# Fitting a minibinder to the helices and strand of SecB

The binder covered a patch of the protein-export protein SecB from Thalassospira, made of two helical stretches and a neighboring strand. The helices offered hydrophobic side chains bordered by charged ones. The starting design, a 63-residue minibinder, met this surface with three helices and a C-terminal tail.

Target sequence: MADENTTGAEGAAEQQQQPAANPITIHTQYIKDLSFENPNAPESVALQQQPKINIDVDVEARTTQDQKLHEVTIKINVKADVADKVAFIAELQYGAVVTLNVSDEHRLPVLMIEVPRLLFPYVRKIIADLTADGGFPPLMMQQIDFADLFRKKFAKKMEGQPAGNA

Starting binder sequence: MERRKKELREEVRRRIRPDMSREELVELAKELYEEFPEIEDLDIEMAIIDILAQKKGETWLIN

The two are predicted to dock like this:
Amino acid sequence: MADENTTGAEGAAEQQQQPAANPITIHTQYIKDLSFENPNAPESVALQQQPKINIDVDVEARTTQDQKLHEVTIKINVKADVADKVAFIAELQYGAVVTLNVSDEHRLPVLMIEVPRLLFPYVRKIIADLTADGGFPPLMMQQIDFADLFRKKFAKKMEGQPAGNA
Amino acid sequence: MERRKKELREEVRRRIRPDMSREELVELAKELYEEFPEIEDLDIEMAIIDILAQKKGETWLIN
């Protein structure tokens, strides 16, 4: 009534009420490890053939001792070959610290699927910039289905292989 | 669905031992796929990994 900002406050109040339902809070993100190797330079940069790209992806999650914070890490290993010679090797470990507001049964799916999905655009950009700086066309990684990745890693673990290759 | 997911996790907790072999874990997964056909295989697999890690007190949760 006397508060005509009530109309604007109603909009602001609605906005203020909405964030309280966030299941994931990302506090910080960082490069844990990054490397690039171009062992056959300068010949590798003169190659005209499109390289054969092998990408290995893994996701790890850790929880602090107080069980309040989690670190999710995406691990990328890229090997590019042309005519059976190495064009480049790239490695990235990209981490984030998150807090979850989910039930116990949803904790692992969120950490291993949803959080990596949120982090992946940064990983994609880092890999693209790294390969471009290496003298190659930027490697633009396609979207990863992290649910499928988990299933594949589970299947390999059950076959007795280390869950290292996607 | 949430009730069945809780039942799944209770059953996994009852059956899992921290020293289970790979072959025993494969058999457990096969049994659970059949016992909980309404639950996605992914959710069953995640319950196995989550509870195994909890009983070992390490791995993906604390590493």

The binder's third helix laid L42, M46 and I49 against a patch that included the target's L108, P109, I113, F150 and F154. Beside them, binder E45 and D50 formed salt bridges with target R151 and R107. The first helix sat near target E105, the second near M158, and the tail reached the strand at A61.

Each variant was made from the template, meaning the best design so far, and compared with it. All structures and binding effects here were computed, and only experiments could confirm them.

## I49N and N63W

Predicted affinity worsened sharply with I49N and N63W, and the model could not place the binder reliably. Binder I49 had rested against target L108, F150 and F154, while N63, at the tail's tip, had no stable contact. Putting a polar amide into that greasy patch was the likelier problem, though neither replacement was tried alone.

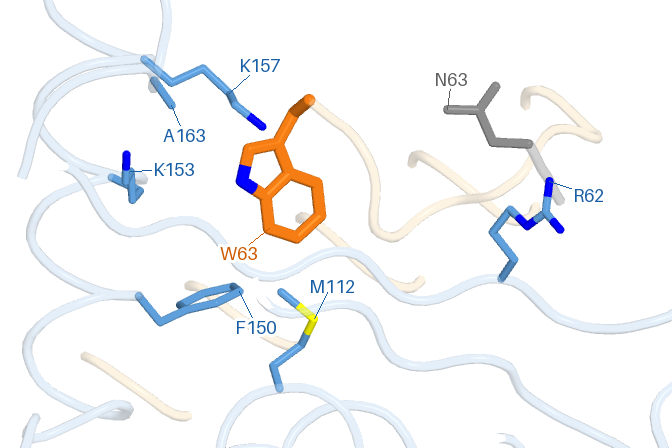
N63W overlaid on the template's pose near target M112, F150 and K153, with the old side chain gray, the new one orange and target residues blue. These views use one predicted model apiece and draw its polar contacts as dashes; the text counts only contacts that most of the models share.

## T59L

With T59L installed, the design was predicted to be an inferior binder. T59, in the tail, had lacked a lasting contact, and leucine only grazed target T63. The extra hydrophobic bulk found little to cover, but the contacts did not explain the loss.

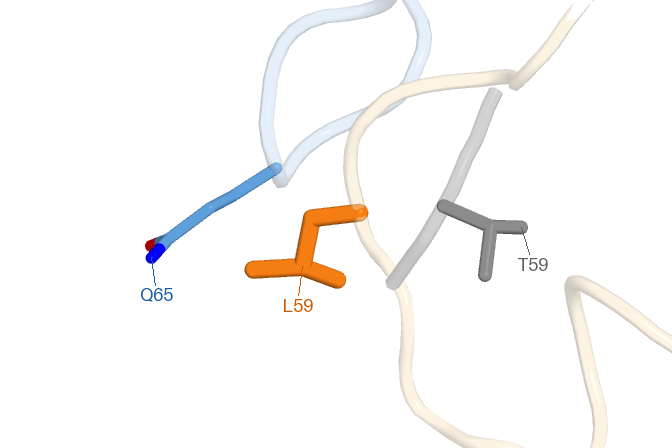
T59L near target Q65, with the old binder overlaid on the new pose.

## R22P

Introducing R22P greatly decreased predicted affinity and left the binding pose uncertain. The arginine, on the binder's second helix, had lain against target M158, E159 and G160. Proline's rigid ring may have fitted poorly there or altered the local backbone.

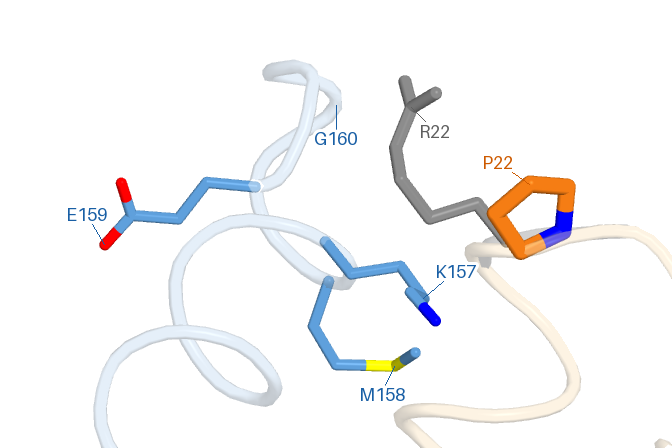
R22P overlaid on the template's pose beside target M158, E159 and G160.

## R9M and I62M

The short version for R9M and I62M: better predicted binding. On the first helix, methionine kept the contact with target E105 that R9 had made. In the tail, I62 had no consistent partner, whereas M62 reached target M112, F150 and K153. Its flexible, unbranched side chain plausibly extended the hydrophobic interface, although the credit belonged to the pair. This variant became the template.

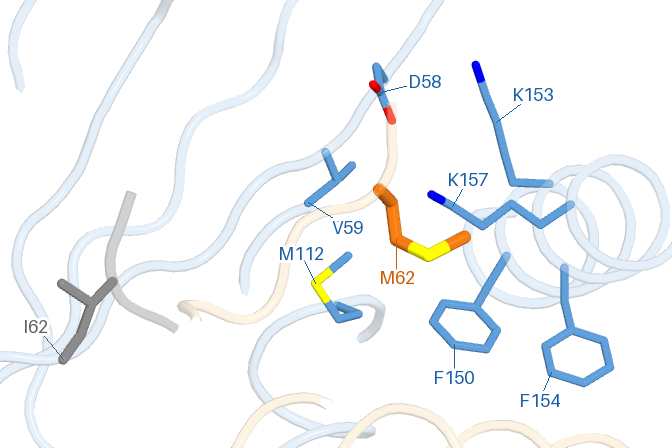
I62M near target M112, F150 and K153, with the old binder overlaid on the new pose.

## M9F, V26A, L42I and I44V

Modelled affinity improved with M9F, V26A, L42I and I44V. Binder F9 lay against target D104 as well as E105. A26 still touched M158, I42 kept leucine's contacts with A147, F150 and R151, and position 44 stayed out of the interface.

Elsewhere, binder A29 gained a contact with target F154, and M46 with M112. The smaller side chains may have let the helices settle closer, but no single replacement could be credited. All four were carried forward.

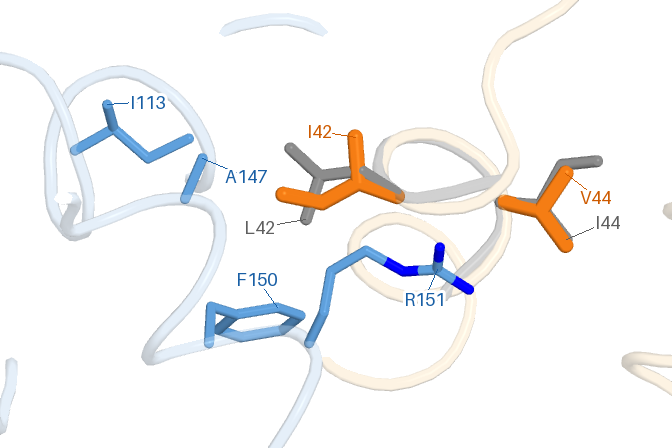
L42I and I44V, shown with target I113, A147, F150 and R151.

## E45M

With E45M, the design was expected to be a much poorer binder, and no dependable pose emerged. On the third helix, E45 had both paired with target R151 and leaned on F154. Methionine could offer a nonpolar surface to the ring but no charge to the arginine, suggesting that the salt bridge mattered.

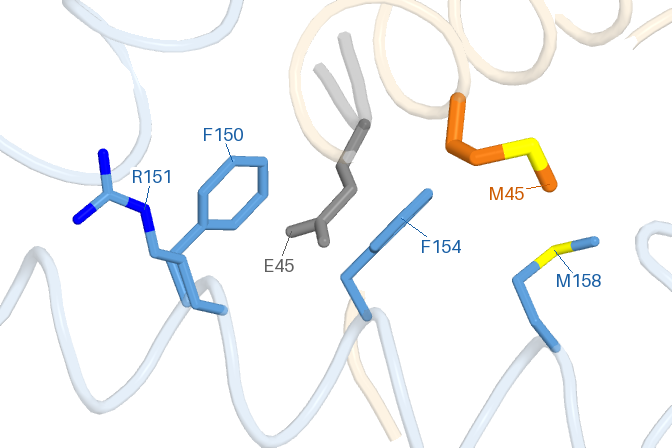
E45M beside target F150, R151 and F154.

## W60N

Introducing W60N cut predicted affinity steeply, leaving no trustworthy pose. The tail's tryptophan had spanned target A61, R107, L108 and L111, bridging strand and helix. Small, polar asparagine probably could not cover that largely nonpolar surface as the broad indole ring had.

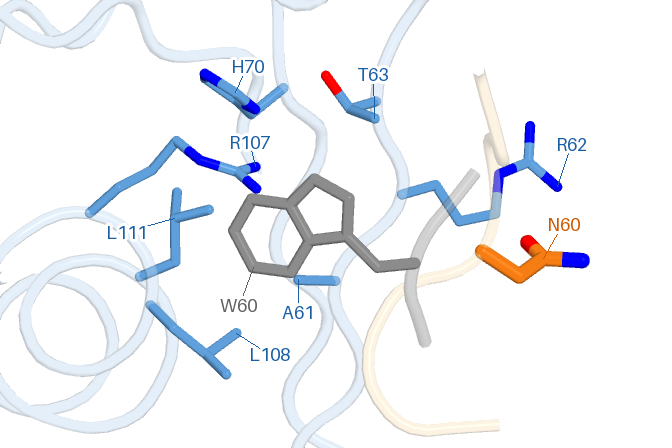
W60N among target A61, R107, L108 and L111.

## L25Y and E45K

For L25Y and E45K, the prediction was far worse binding, with the binder's placement unresolved. Tyrosine added bulk where L25 had touched target M158. Lysine put a positive charge beside target R151, probably turning attraction into repulsion, though the tyrosine may also have contributed.

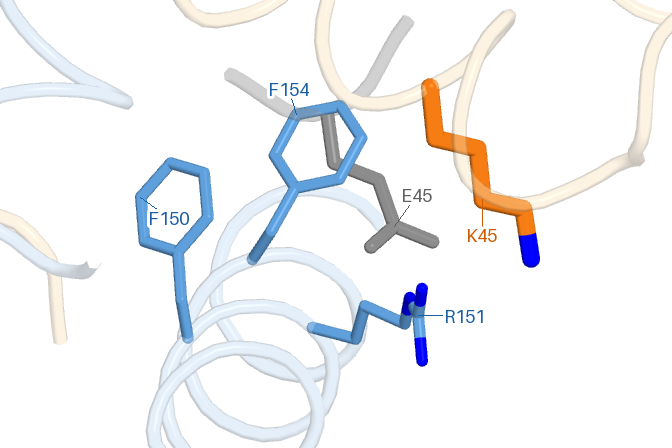
E45K beside target F150, R151 and F154.

## R22T and E45L

Computed affinity worsened greatly with R22T and E45L, and the model settled on no convincing pose. Threonine shortened a side chain that had reached target K157, M158 and G160, while leucine removed the charge facing R151. The latter echoed E45M and could have accounted for the loss, so this said little about threonine.

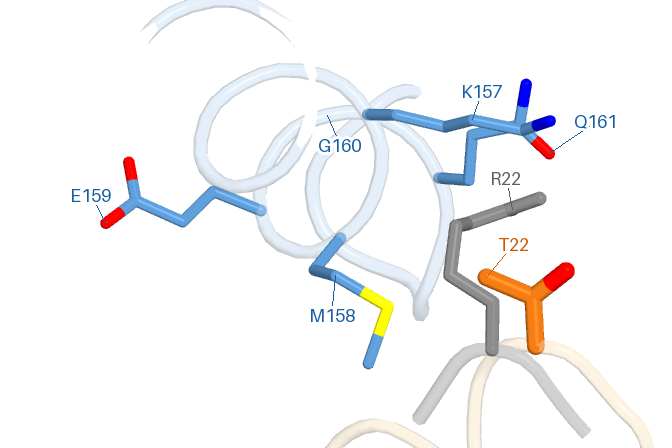
R22T near target K157, M158 and G160.

## E2A, R22A, A29V and Y33F

With E2A, R22A, A29V and Y33F installed, the binder was predicted to be far inferior and could not be positioned with confidence. Binder E2 had sat near the like-charged target E105, but had also hydrogen-bonded to H106. Alanine removed both features, and R22A took away the long side chain beside M158.

Valine enlarged A29 where it met target F154, and phenylalanine dropped the hydroxyl of Y33, which had only brushed R151 and F154. Crowding or lost contacts were both possible causes.

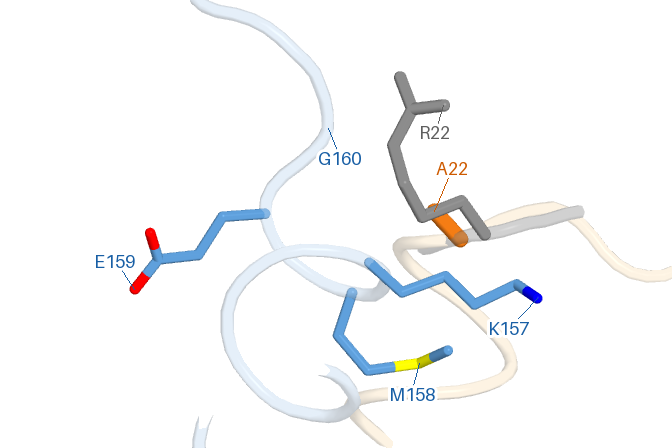
R22A overlaid on the template's pose near target K157, M158 and G160.

## M46I and L61D

Introducing M46I and L61D lowered modelled affinity substantially, and the pose became unreliable. Binder M46 had been central, touching target L108, P109, M112, I113 and F150. Shorter, branched isoleucine may have lacked its reach. Meanwhile, aspartate put a charge on the tail where L61 had rested against target R62, so either change could have been responsible.

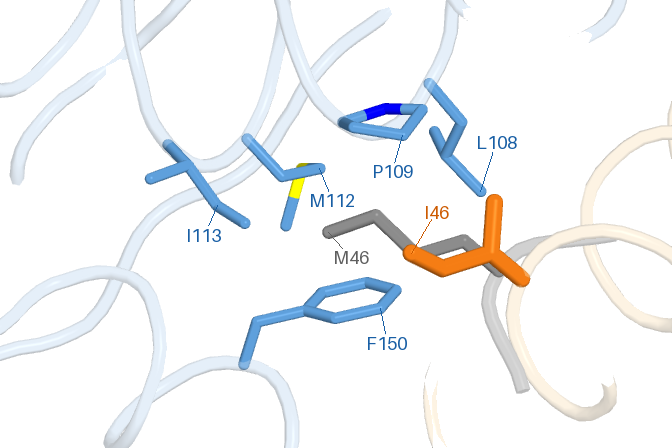
M46I among target L108, P109, M112, I113 and F150.

## A29K

The short version for A29K: much worse predicted binding, with no clear pose. Alanine's methyl group, on the second helix, had fitted against target F154. A long, charged lysine probably found neither room nor enough water in that spot.

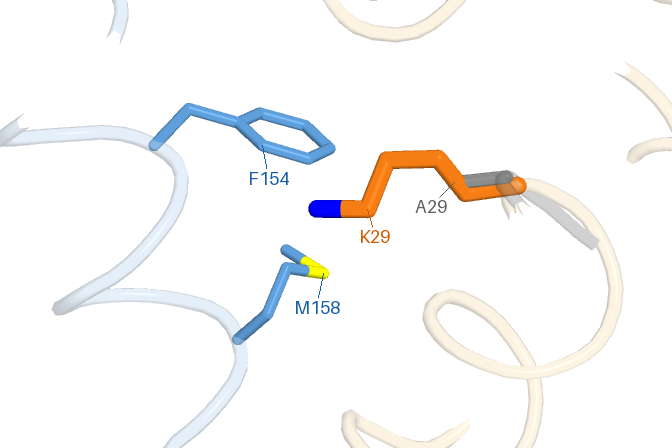
A29K overlaid on the template's pose beside target F154 and M158.

## D43Y

Predicted affinity improved with D43Y. On the third helix, aspartate had scarcely reached target P109, whereas tyrosine packed against it. Aromatic rings often sit well on proline, which offered a plausible reason for the gain. Binder I49 also picked up target K157, while M62 lost M112. This variant became the template.

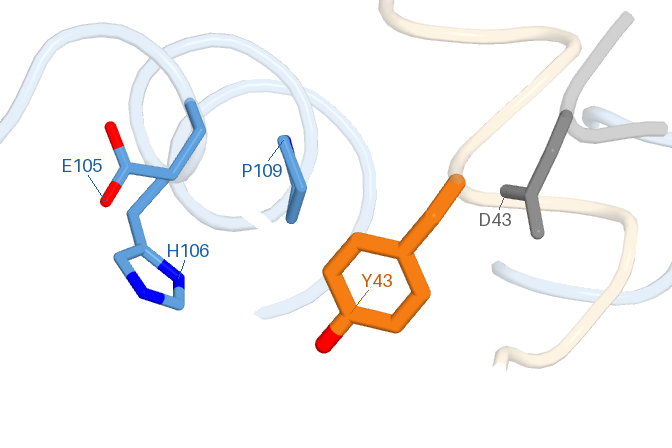
D43Y near target E105, H106 and P109.

## E2F, K6H, E45Q and Q54N

Carrying E2F, K6H, E45Q and Q54N, the design was expected to bind far less well, and its pose was uncertain. The first two replaced side chains that had met target H106 and E105, while Q54 had only skimmed R107. Glutamine kept the shape of E45 without its charge. That fitted the importance of pairing with target R151, but the accompanying changes prevented a clean test.

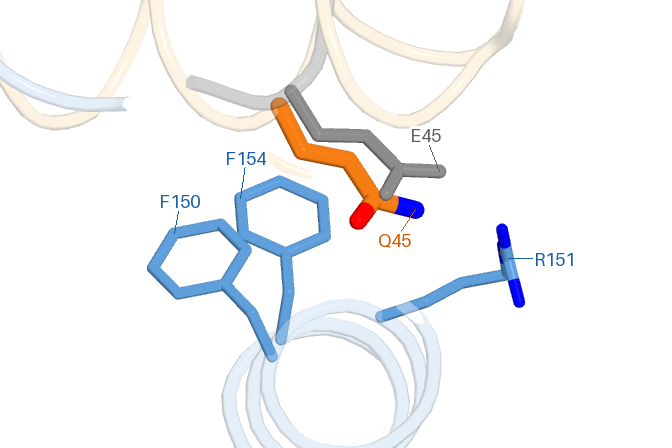
E45Q beside target F150, R151 and F154.

## E45Y

Introducing E45Y decreased predicted affinity. Tyrosine rested on target R151 and F154 but could not form the salt bridge. Binder E40 paired with R151 instead, and W60 lost its contact with target A61. The ring and the substitute charge may have softened the loss compared with E45M, which was tried on an earlier template, but they did not match glutamate.

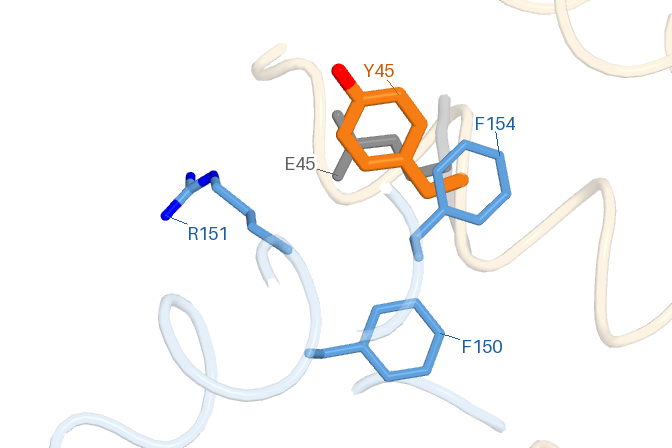
E45Y beside target F150, R151 and F154.

## K6P and Y33F

For K6P and Y33F, the model predicted much weaker binding and found no credible pose. Binder K6 had lain against target E105, and proline within the first helix could have disrupted its backbone hydrogen bonds. Y33F looked milder, but it had also appeared in an earlier steep loss and could not be cleared.

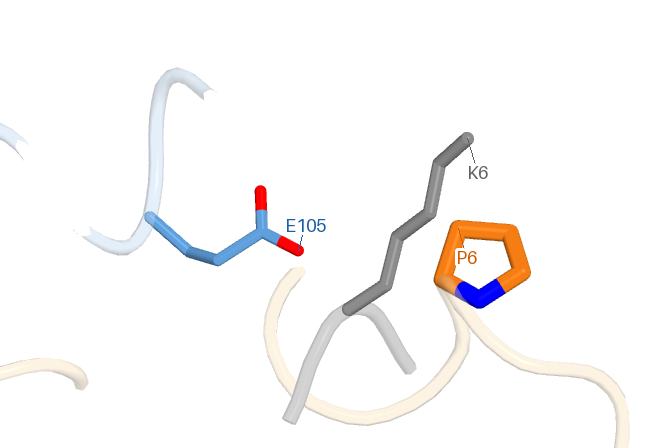
K6P beside target E105.

## E2D and R22S

Computed affinity held roughly steady with E2D and R22S. Binder D2 only brushed target E105 and H106, giving up the hydrogen bond along with the close approach of like charges. S22 kept arginine's hydrogen bond to the backbone of target M158 and added one to that of Q161, while binder I48 gained a contact with F154.

Arginine was therefore dispensable at position 22, at least alongside D2, and the earlier loss with proline probably reflected more than a missing long side chain. The template stayed unchanged.

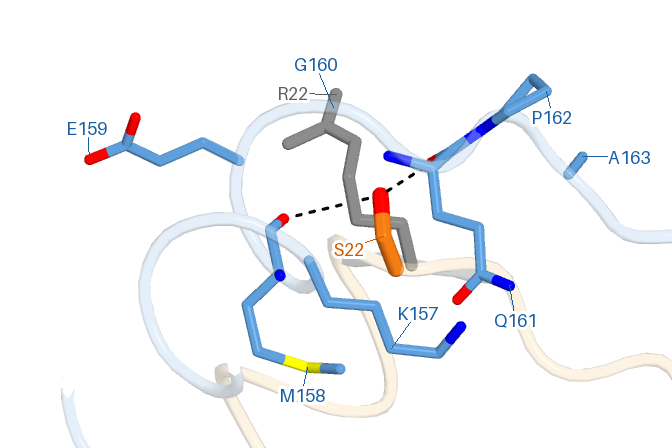
R22S near target M158, G160 and Q161.

## K6R, R22K, E23D and E45F

With K6R, R22K, E23D and E45F installed, the design was predicted to be a far poorer binder. R6 kept the contact with target E105, and D23 stayed clear of the interface. K22 lost the backbone hydrogen bond and only grazed target K157 and M158.

Binder F45 lay against target F150, R151 and F154 without a salt bridge. Elsewhere, binder M62 regained M112 and I42 lost A147. The added nonpolar contact apparently failed to offset the lost polar interactions, though their separate costs were unknown.

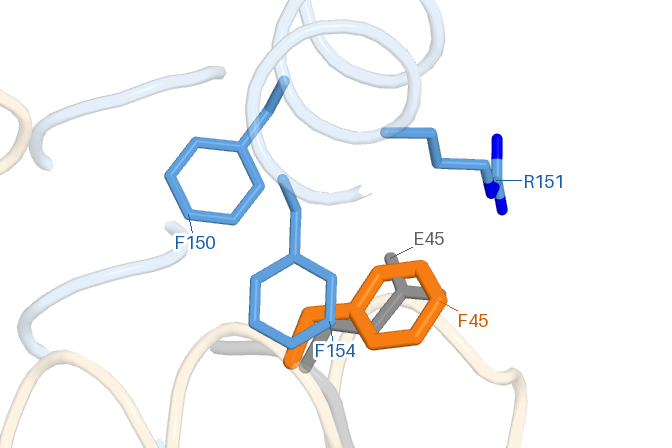
E45F beside target F150, R151 and F154.

## K5L

Introducing K5L left predicted affinity essentially unchanged. On the first helix, lysine had made only glancing contact with target E105 and H106, whereas leucine rested on E105. Binder M62 regained target M112, but F9 lost D104. These shifts may have cancelled out, and the replacement was not kept.

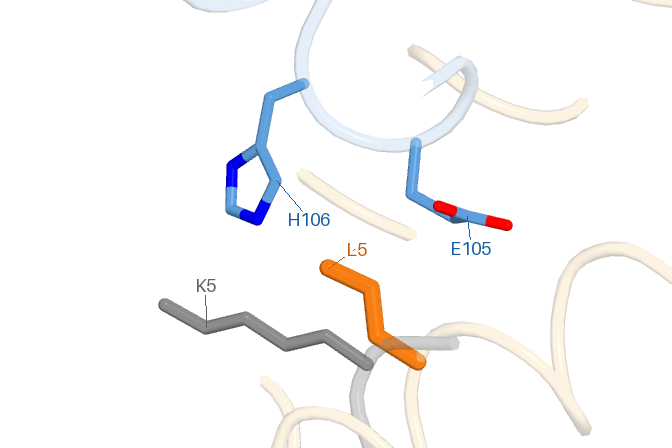
K5L near target E105 and H106.

## The resulting design

The best design was the D43Y variant, which differed from the start by R9F, V26A, L42I, D43Y, I44V and I62M. It was predicted to bind far better than the starting design, with a confidently modelled interface.

Final binder sequence: MERRKKELFEEVRRRIRPDMSREELAELAKELYEEFPEIEDIYVEMAIIDILAQKKGETWLMN

In that model, binder R13 formed a salt bridge with target D104. The tail lay along the target's strand, with backbone hydrogen bonds from binder T59 to target T63 and from binder L61 to target A61. Binder W60 now rested on target E60, A61 and R62.

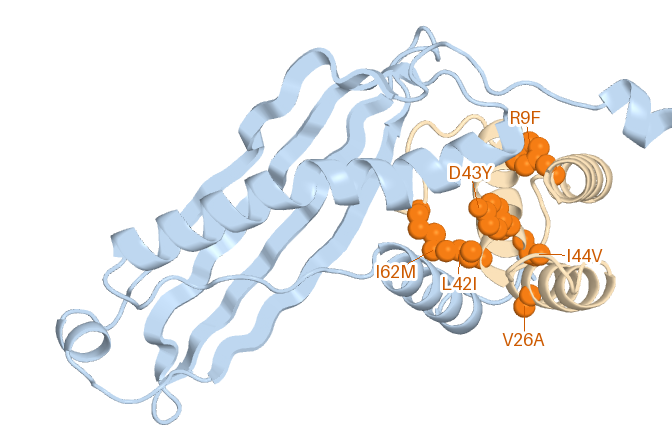
The final complex, with the target pale blue, the binder pale orange and side chains that differ from the start as orange spheres.

## What SecB wants from a binder

The predictions favored a hydrophobic third helix, with binder I42, M46 and I49 covering the patch around target L108, F150 and F154, and an aromatic Y43 against P109. Acidic side chains flanked that core, with binder D41 and E45 meeting target R151 and D50 meeting R107. Glutamate at 45 had the strongest support, since every variant that replaced it fared worse.

In the tail, the models favored a large aromatic at 60 and, with less direct evidence, methionine at 62. On the second helix, they suggested keeping position 29 small and giving position 22 a side chain compatible with hydrogen bonding to the target's backbone, such as arginine or serine.

The changes to avoid, by these predictions, were removing the charge at 45, putting a small polar residue at 60, lysine at 29, leucine at 59 or proline at 22. Asparagine at 49, isoleucine at 46 and proline at 6 were also suspect, though each was tried only alongside another replacement.